The target was RelE from Pseudomonadota, the toxin of a toxin-antitoxin addiction module. Its binding site spanned helices, strands and loops, mixing charged and hydrophobic side chains.

Target sequence: MNGTLRKISMSKQFKRDIKKYHLELVSEEWVEVFRNLIKGLSLPVKYRNHKLKNDWQDCYECHIKPDILLIYSITEENILQLIRLGSHSDLF

Starting antibody Fv: VH: EVQLVESGGGLVQPGGSLRLSCAASGFTLSSYHMHWVRQAPGKGLEWVARIKASDGDTRYADSVKGRFTISADTSKNTAYLQMNSLRAEDTAVYYCAKEIPSPFSVDLGVWGQGTLVTVSS VL: DIQMTQSPSSLSASVGDRVTITCRASQDVSDPPFIYLAWYQQKPGKAPKLLIYWNKYLGSGVPSRFSGSGSGTDFTLTISSLQPEDFATYYCQQGDEDPWTFGQGTKVEIK

The two are predicted to dock like this:
């Protein structure tokens, strides 16, 4: 168990995404996902966490809700980078 | 083979209209962002418009906003650029180009051959 | 809008030469972990062809003599050993913010 919380960074794209998706940041799903990510814990299976295929900087995708995706990475300095947030159609 | 073919260019009077077509083959248009980029004779490249074919989200350069409309017909696998109120400065080769649908993509990996639009009295 | 400025506007070189082209953005086009900068090659009468994306990755079928470098606002395309097919005009492009913008181009001519 990691007793130290990860520091957070947000991409410019994430900051733009949350203008539309700001209410997701106060959802029960977000709170659970975010808490586990900053503690370095595994995500529950229901969030379908997985590494993105094209090994571009080891980015991960999880599903806050069935159609709401969080894209993130963990840096070598153990910083949680929040990269994208939104529906599949908005992000892809 | 992935391919884009533009058509509909030609000579038009100022104030006139043209519709450009971009026929896609080798991939399904609805999975991609499609772009129009133009190049005036002897000049550089200028981005014109983008559409996300899946939901119809569009963006335009300020120079064409209100005059040009990008659209897609997924049943015909074709993107369009409707150009109204044409001006002499719209004279250019118009290219369509394909973006890969990715949260990280910023590249135009496949381009058509271009179609020339000349706006002249 | 992010303005992209290339240097030089043109250059003359011989086959086998090392060629460098610079591109300066009016603001940072990085959004870690990515750099939203691309390079294109265009030959007369032809459409542009993607060479480099995210500043460092080769486009499909692009030979390894092409490379991209730089960060922040300053970027460089390098051709390590110029080949006859490399005489063309080169454009940089930022995709960090709408509208996407291109540099004015750099023409590489045979000496």
């Amino acid at each position: 168990m990691n007793g130290t919380l990860r520091k957070i960074s947000m991409s410019k794209q994430f900051k733009r995404d949350i203008k539309k998706y700001h209410l997701e940041l106060v959802s029960e799903e977000w709170v659970e996902v975010f808490r586990n990510l900053i503690k370095g814990l595994s995500l529950p299976v229901k969030y379908r966490n997985h590494k993105l295929k094209n090994d571009w900087q080891d980015c991960y995708e999880c599903h806050i809700k069935p159609d709401i995706l969080l894209i993130y990475s963990i840096t070598e300095e153990n910083i949680l980078q929040l990269i994208r947030l939104g529906s599949h159609s908005d992000l892809f | 083979e992935v391919q884009l073919v533009e058509s509909g260019g030609g000579l038009v009077q100022p104030g006139g209209s043209l519709r450009l077509s971009c026929a896609a083959s080798g991939f399904t248009l609805s999975s991609y962002h499609m772009h129009w980029v133009r190049q005036a004779p002897g000049k550089g490249l200028e981005w014109v418009a983008r559409i996300k074919a899946s939901d119809g989200d569009t963006r335009y350069a300020d120079s064409v906003k209100g005059r040009f409309t990008i659209s897609a017909d997924t049943s015909k696998n074709t993107a369009y650029l409707q150009m109204n109120s044409l001006r002499a400065e719209d004279t250019a080769v118009y290219y369509c180009a394909k973006e890969i649908p990715s949260p990280f993509s910023v590249d135009l990996g496949v381009w058509g051959q271009g179609t020339l639009v000349t706006v002249s009295s | 809008d992010i303005q992209m400025t290339q240097s030089p506007s043109s250059l003359s070189a011989s086959v086998g030469d090392r060629v460098t082209i610079t591109c300066r953005a009016s603001q940072d086009v990085s959004d870690p972990p990515f750099i939203y900068l691309a390079w294109y090659q265009q030959k007369p009468g032809k459409a542009p062809k993607l060479l480099i994306y995210w500043n460092k990755y080769l486009g499909s079928g692009v030979p390894s003599r092409f490379s991209g470098s730089g960060s922040g606002t300053d970027f460089t395309l390098t051709i390590s050993s110029l080949q006859p097919e490399d005489f063309a005009t080169y454009y940089c492009q930022q995709g960090d913010e709408d509208p996407w913008t291109f540099g004015q181009g750099t023409k590489v001519e045979i000496k």

Residues were numbered sequentially along each chain, without an antibody numbering scheme. Every structure and binding outcome here came from computation rather than experiment. Each candidate was built on and compared with the baseline, the best design so far.

## Candidate 1

With heavy P101->A, heavy S102->A and light D31->I, predicted affinity decreased sharply. Both heavy residues had only grazed the target, whereas light D31 had rested against target S11 and K12 and hydrogen-bonded to the K12 and Q13 backbone. The candidate could not be placed reliably, so its new contacts were unknown.

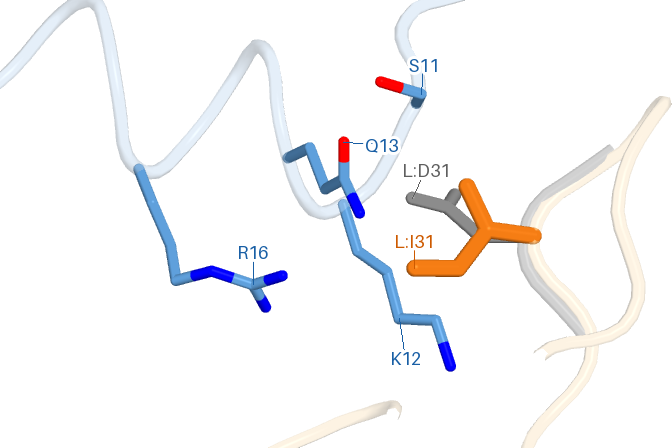
Light D31->I overlaid on the baseline pose near target S11, K12 and Q13, with the old side chain gray, the new one orange and the target blue. Dashes in these pictures mark polar contacts in a single prediction; only those that persist from model to model count as bonds in the text.

## Candidate 2

Heavy D55->G, P103->S and F104->W made a poorer predicted binder. Heavy D55 had sat near the like charge of target D90, while heavy P103 and F104 in CDR-H3 had covered a hydrophobic patch around target I71. No dependable pose emerged, and no single mutation could be blamed.

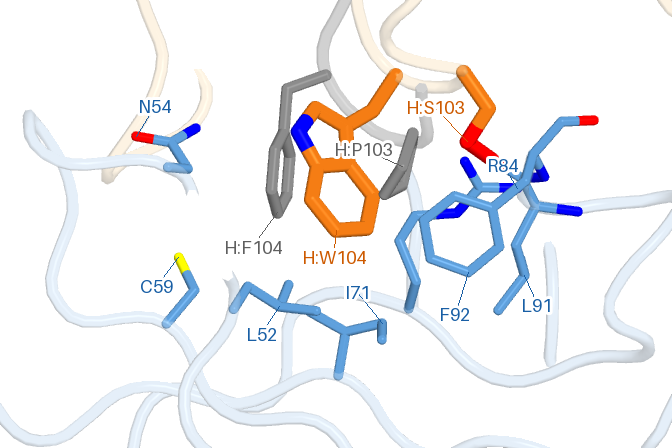
Heavy F104->W and P103->S near target I71, R84 and F92.

## Candidate 3

Light D28->H, D31->G and W54->A scored below the baseline. The two CDR-L1 aspartates had contacted target K12, and light W54 had lain against target W56. Removing both acidic and aromatic side chains plausibly weakened two areas at once, though the binding mode was uncertain.

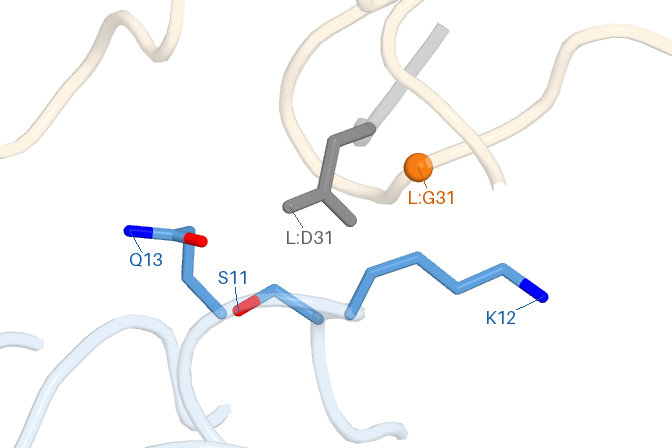
Light D31->G beside target S11, K12 and Q13.

## Candidate 4

Light D31->I alone was expected to hurt badly. Isoleucine has no side-chain oxygen to accept hydrogen bonds from the target K12 and Q13 backbone, a likely reason the pose became unreliable. This mutation could have accounted for candidate 1 by itself.

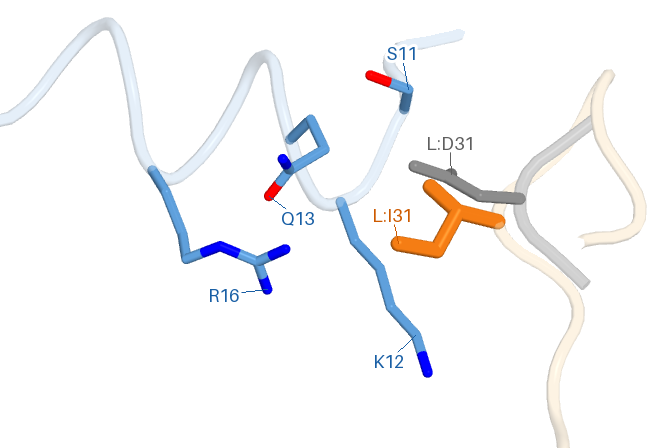
Light D31->I beside target S11, K12, Q13 and R16.

## Candidate 5

Predicted affinity decreased with heavy K52->D. This CDR-H2 lysine had donated hydrogen bonds to the backbone of target S89, D90 and F92. Aspartate cannot do that and might be repelled by target D90, but there was no trustworthy pose to check.

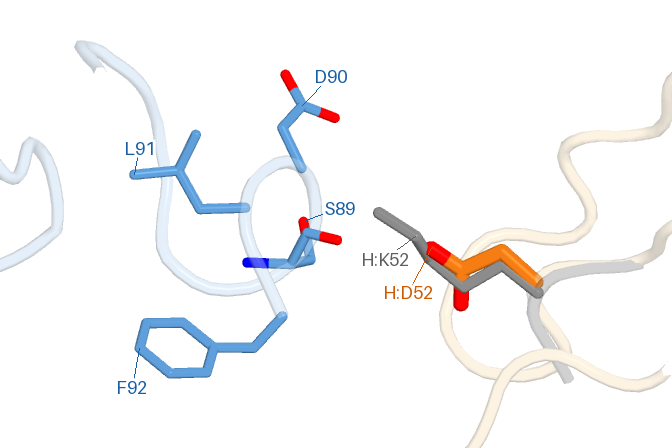
Heavy K52->D overlaid on the baseline pose near target S89, D90 and F92.

## Candidate 6

Heavy H33->V scored level with the baseline and was not kept. The CDR-H1 histidine had only brushed target F92, and valine made no lasting contact, so little seemed to depend on that touch.

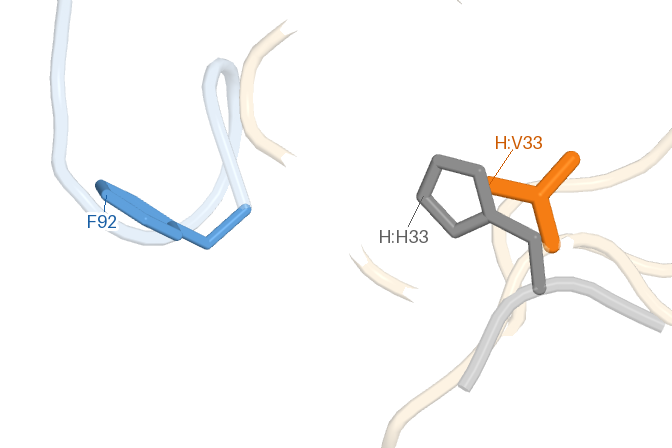
Heavy H33->V near target F92.

## Candidate 7

Light Y57->R gave a better predicted binder and became the baseline. The CDR-L2 tyrosine had scarcely reached target Q57, whereas arginine lay against target D55 and formed a salt bridge with it. Replacing a marginal contact with a charge pair probably explained the gain. Heavy F104 also picked up contact with target W56.

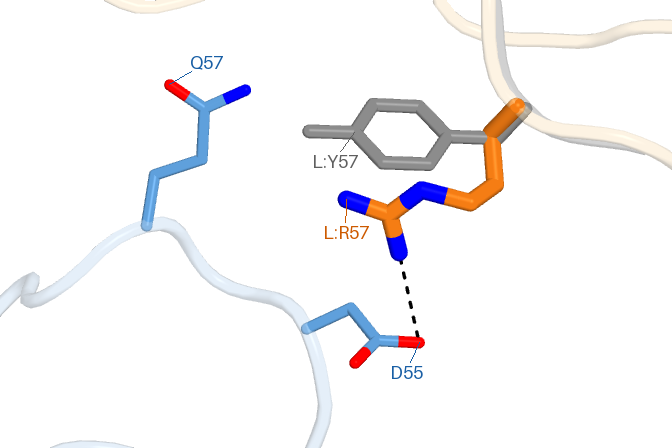
Light Y57->R near target D55 and Q57.

## Candidate 8

Heavy V106->R with light S30->Y scored above the baseline, and both were carried forward. Heavy V106 had made no stable contact, and the arginine sat near the like-charged target R16. Light Y30 lost the serine's backbone hydrogen bond to target K12 and only skimmed K12 and Q81. Neither change explained the gain, although light P32 newly settled against target S11 and Q81, which may have contributed.

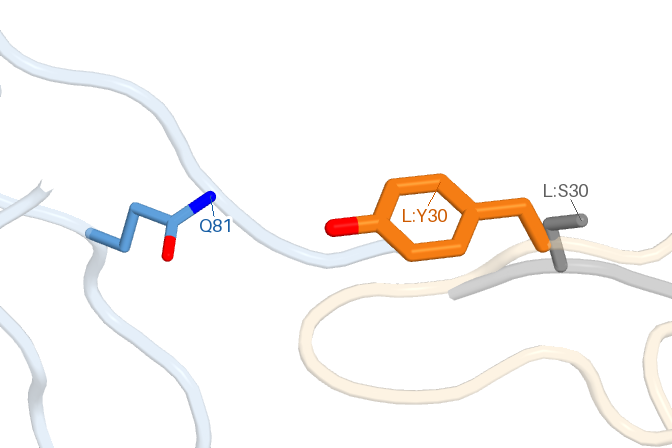
Light S30->Y near target Q81.

## Candidate 9

Heavy D55->S, heavy F104->Y and light Y30->V produced a much poorer predicted binder. Serine removed the like-charge pairing with target D90, and valine restored the backbone hydrogen bond to target K12. However, heavy Y104 exchanged target C59 and I83 for L52 and R84, while light P32 lost target S11 and Q81 and light P33 lost C59. Looser CDR-L1 packing may have outweighed the polar gains.

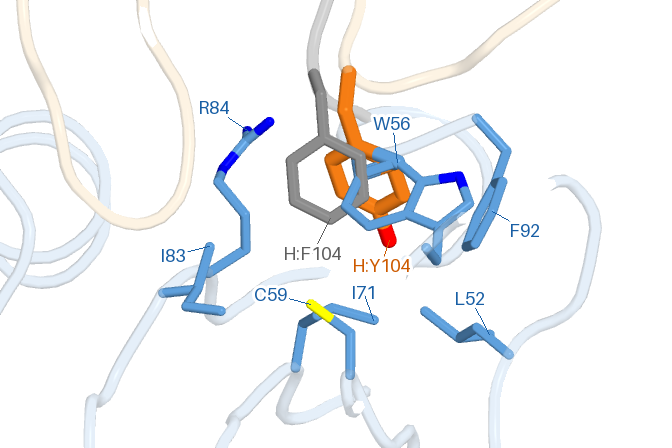
Heavy F104->Y among target L52, W56, I71 and R84.

## Candidate 10

Heavy F104->W alone left predicted affinity about unchanged and was not adopted. Tryptophan kept target W56, I71 and I83, traded C59 for R84, and hydrogen-bonded to the L91 backbone. Meanwhile, heavy K52 lost its bonds to target S89 and D90, so gains and losses may have cancelled.

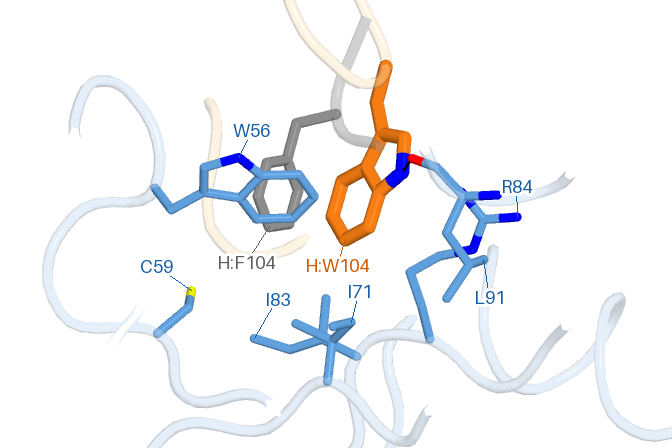
Heavy F104->W among target W56, I71, I83, R84 and L91.

## Candidate 11

The combination of heavy K52->Y, P103->M and R106->T scored far below the baseline. Methionine preserved the proline's contacts and added a backbone hydrogen bond to target L91, while threonine left the vicinity of target R16. Tyrosine lost the lysine's bonds to target S89 and D90. That loss was a suspect, though candidate 10 had tolerated it, and the mutations were not separated.

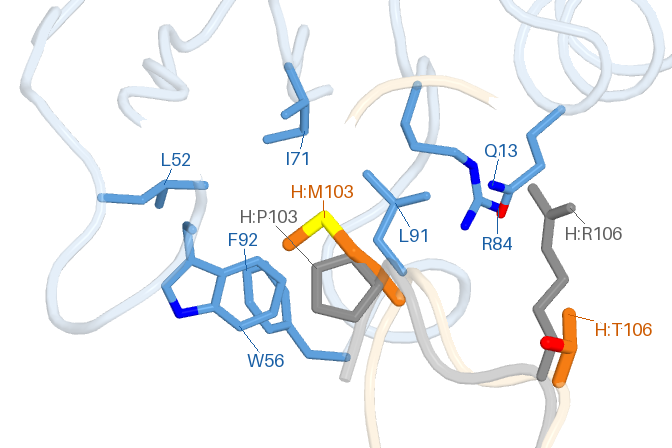
Heavy P103->M and R106->T with target Q13, W56, R84 and L91.

## Candidate 12

Heavy I100->S was expected neither to help nor to hurt, and the baseline stayed. Neither side chain held a steady contact with the target. Light F34 lost its packing against target Q57, and light D96 against K12, at no evident cost.

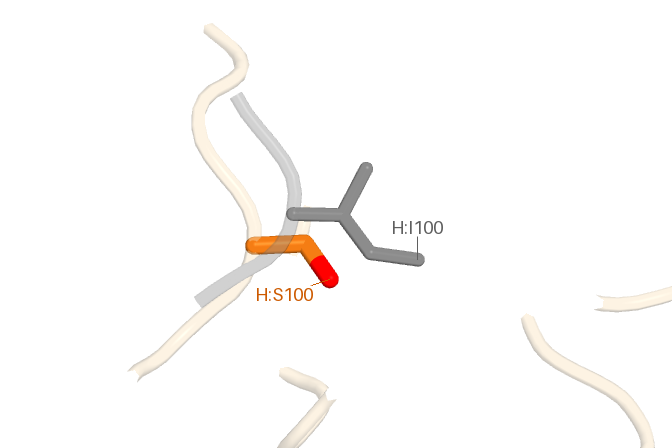
Heavy I100->S, with no target residue close enough to be drawn.

## Candidate 13

Predicted affinity increased with heavy A53->P, S102->V and F104->W, and all three entered the baseline. Heavy position 53 stayed out of contact, while valine packed against target W56, which serine had only grazed. Tryptophan again bonded to the target L91 backbone and now also reached F92, although heavy P103 lost target I71 and R84. Since the tryptophan alone had been neutral, the gain apparently needed one or both companions, perhaps through tighter packing around target W56.

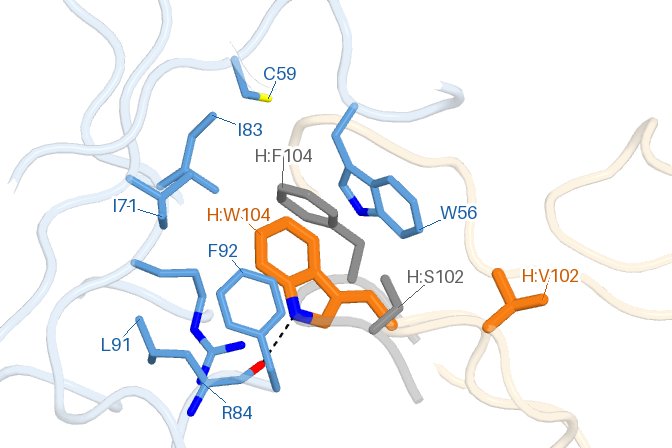
Heavy F104->W and S102->V with target W56, I71, L91 and F92.

## Candidate 14

Heavy P103->V, light P32->V and light D96->Y were together expected to hurt greatly. Both valines kept the prolines' partners, but tyrosine reduced the CDR-L3 salt bridge with target K12 to a hydrogen bond. Heavy V102 and light P33 and F34 also lost contacts. The missing charge, or loops loosened by losing proline, could have been responsible.

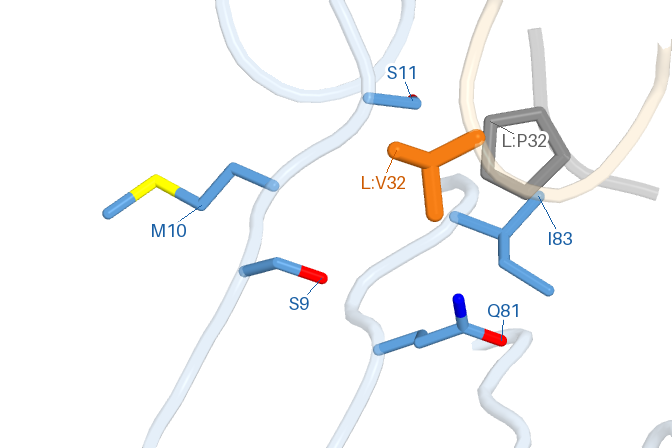
Light P32->V near target S11, Q81 and I83.

## Candidate 15

Light D31->G alone made a far poorer predicted binder. Glycine offered no side chain to meet target S11, K12 and Q13, and no convincing pose remained. With both a bulky and a minimal replacement costly, the aspartate's hydrogen bonding seemed to matter more than its size.

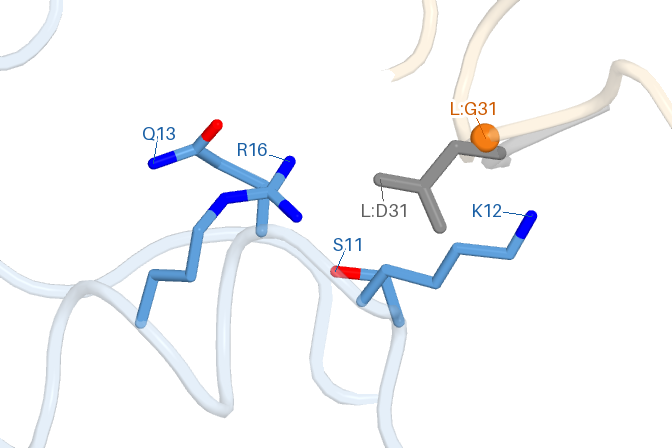
Light D31->G overlaid on the baseline pose near target S11, K12 and Q13.

## Candidate 16

Light D31->V with D96->L scored far below the baseline. Two acidic partners of target K12 became hydrophobic, removing the groups behind the backbone hydrogen bonds and a salt bridge. The pose was again unresolved, and the share due to light D96 was unknown.

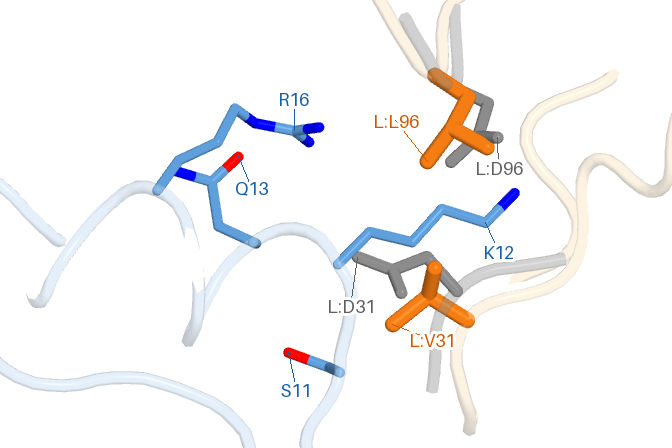
Light D31->V and D96->L overlaid on the baseline pose near target K12 and Q13.

## What the predictions favored

Candidate 13 was the best overall, a far better predicted binder than the start, with a moderately confident modelled interface. It carried heavy A53->P, S102->V, F104->W and V106->R, plus light S30->Y and Y57->R.

Final sequence: VH: EVQLVESGGGLVQPGGSLRLSCAASGFTLSSYHMHWVRQAPGKGLEWVARIKPSDGDTRYADSVKGRFTISADTSKNTAYLQMNSLRAEDTAVYYCAKEIPVPWSRDLGVWGQGTLVTVSS VL: DIQMTQSPSSLSASVGDRVTITCRASQDVYDPPFIYLAWYQQKPGKAPKLLIYWNKRLGSGVPSRFSGSGSGTDFTLTISSLQPEDFATYYCQQGDEDPWTFGQGTKVEIK

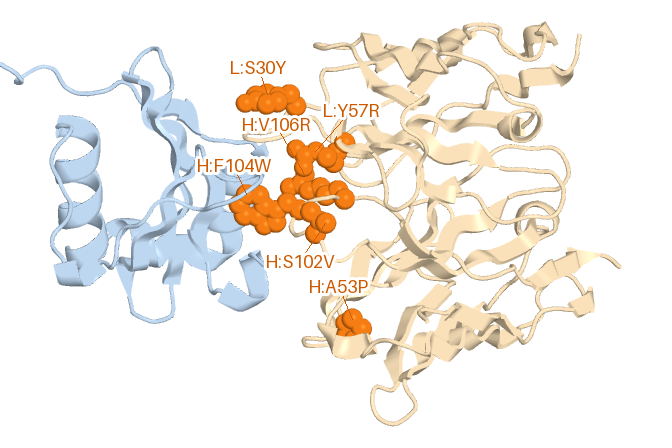
The final complex, with the target pale blue, the binder pale orange and the mutated side chains as orange spheres.

The predictions favored acidic side chains around target K12, above all aspartate at light 31 to accept backbone hydrogen bonds, with light D28, D96 and E97 supplying salt bridges. They also favored positive side chains elsewhere: arginine at light 57 for target D55, and lysine at heavy 52 for the backbone near target S89. The patch formed by target W56, I71, I83 and F92 suited hydrophobic CDR-H3 residues, with phenylalanine or tryptophan at heavy 104 and, in the best combination, valine at heavy 102.

The clearest things to avoid were glycine or a hydrophobic residue at light 31 and aspartate at heavy 52. Replacing heavy P103, light P32 or light D96 also accompanied lower predicted affinity, though only in combinations. Like charges near target D90 and R16 persisted in the best design, so removing them did not appear to be a priority.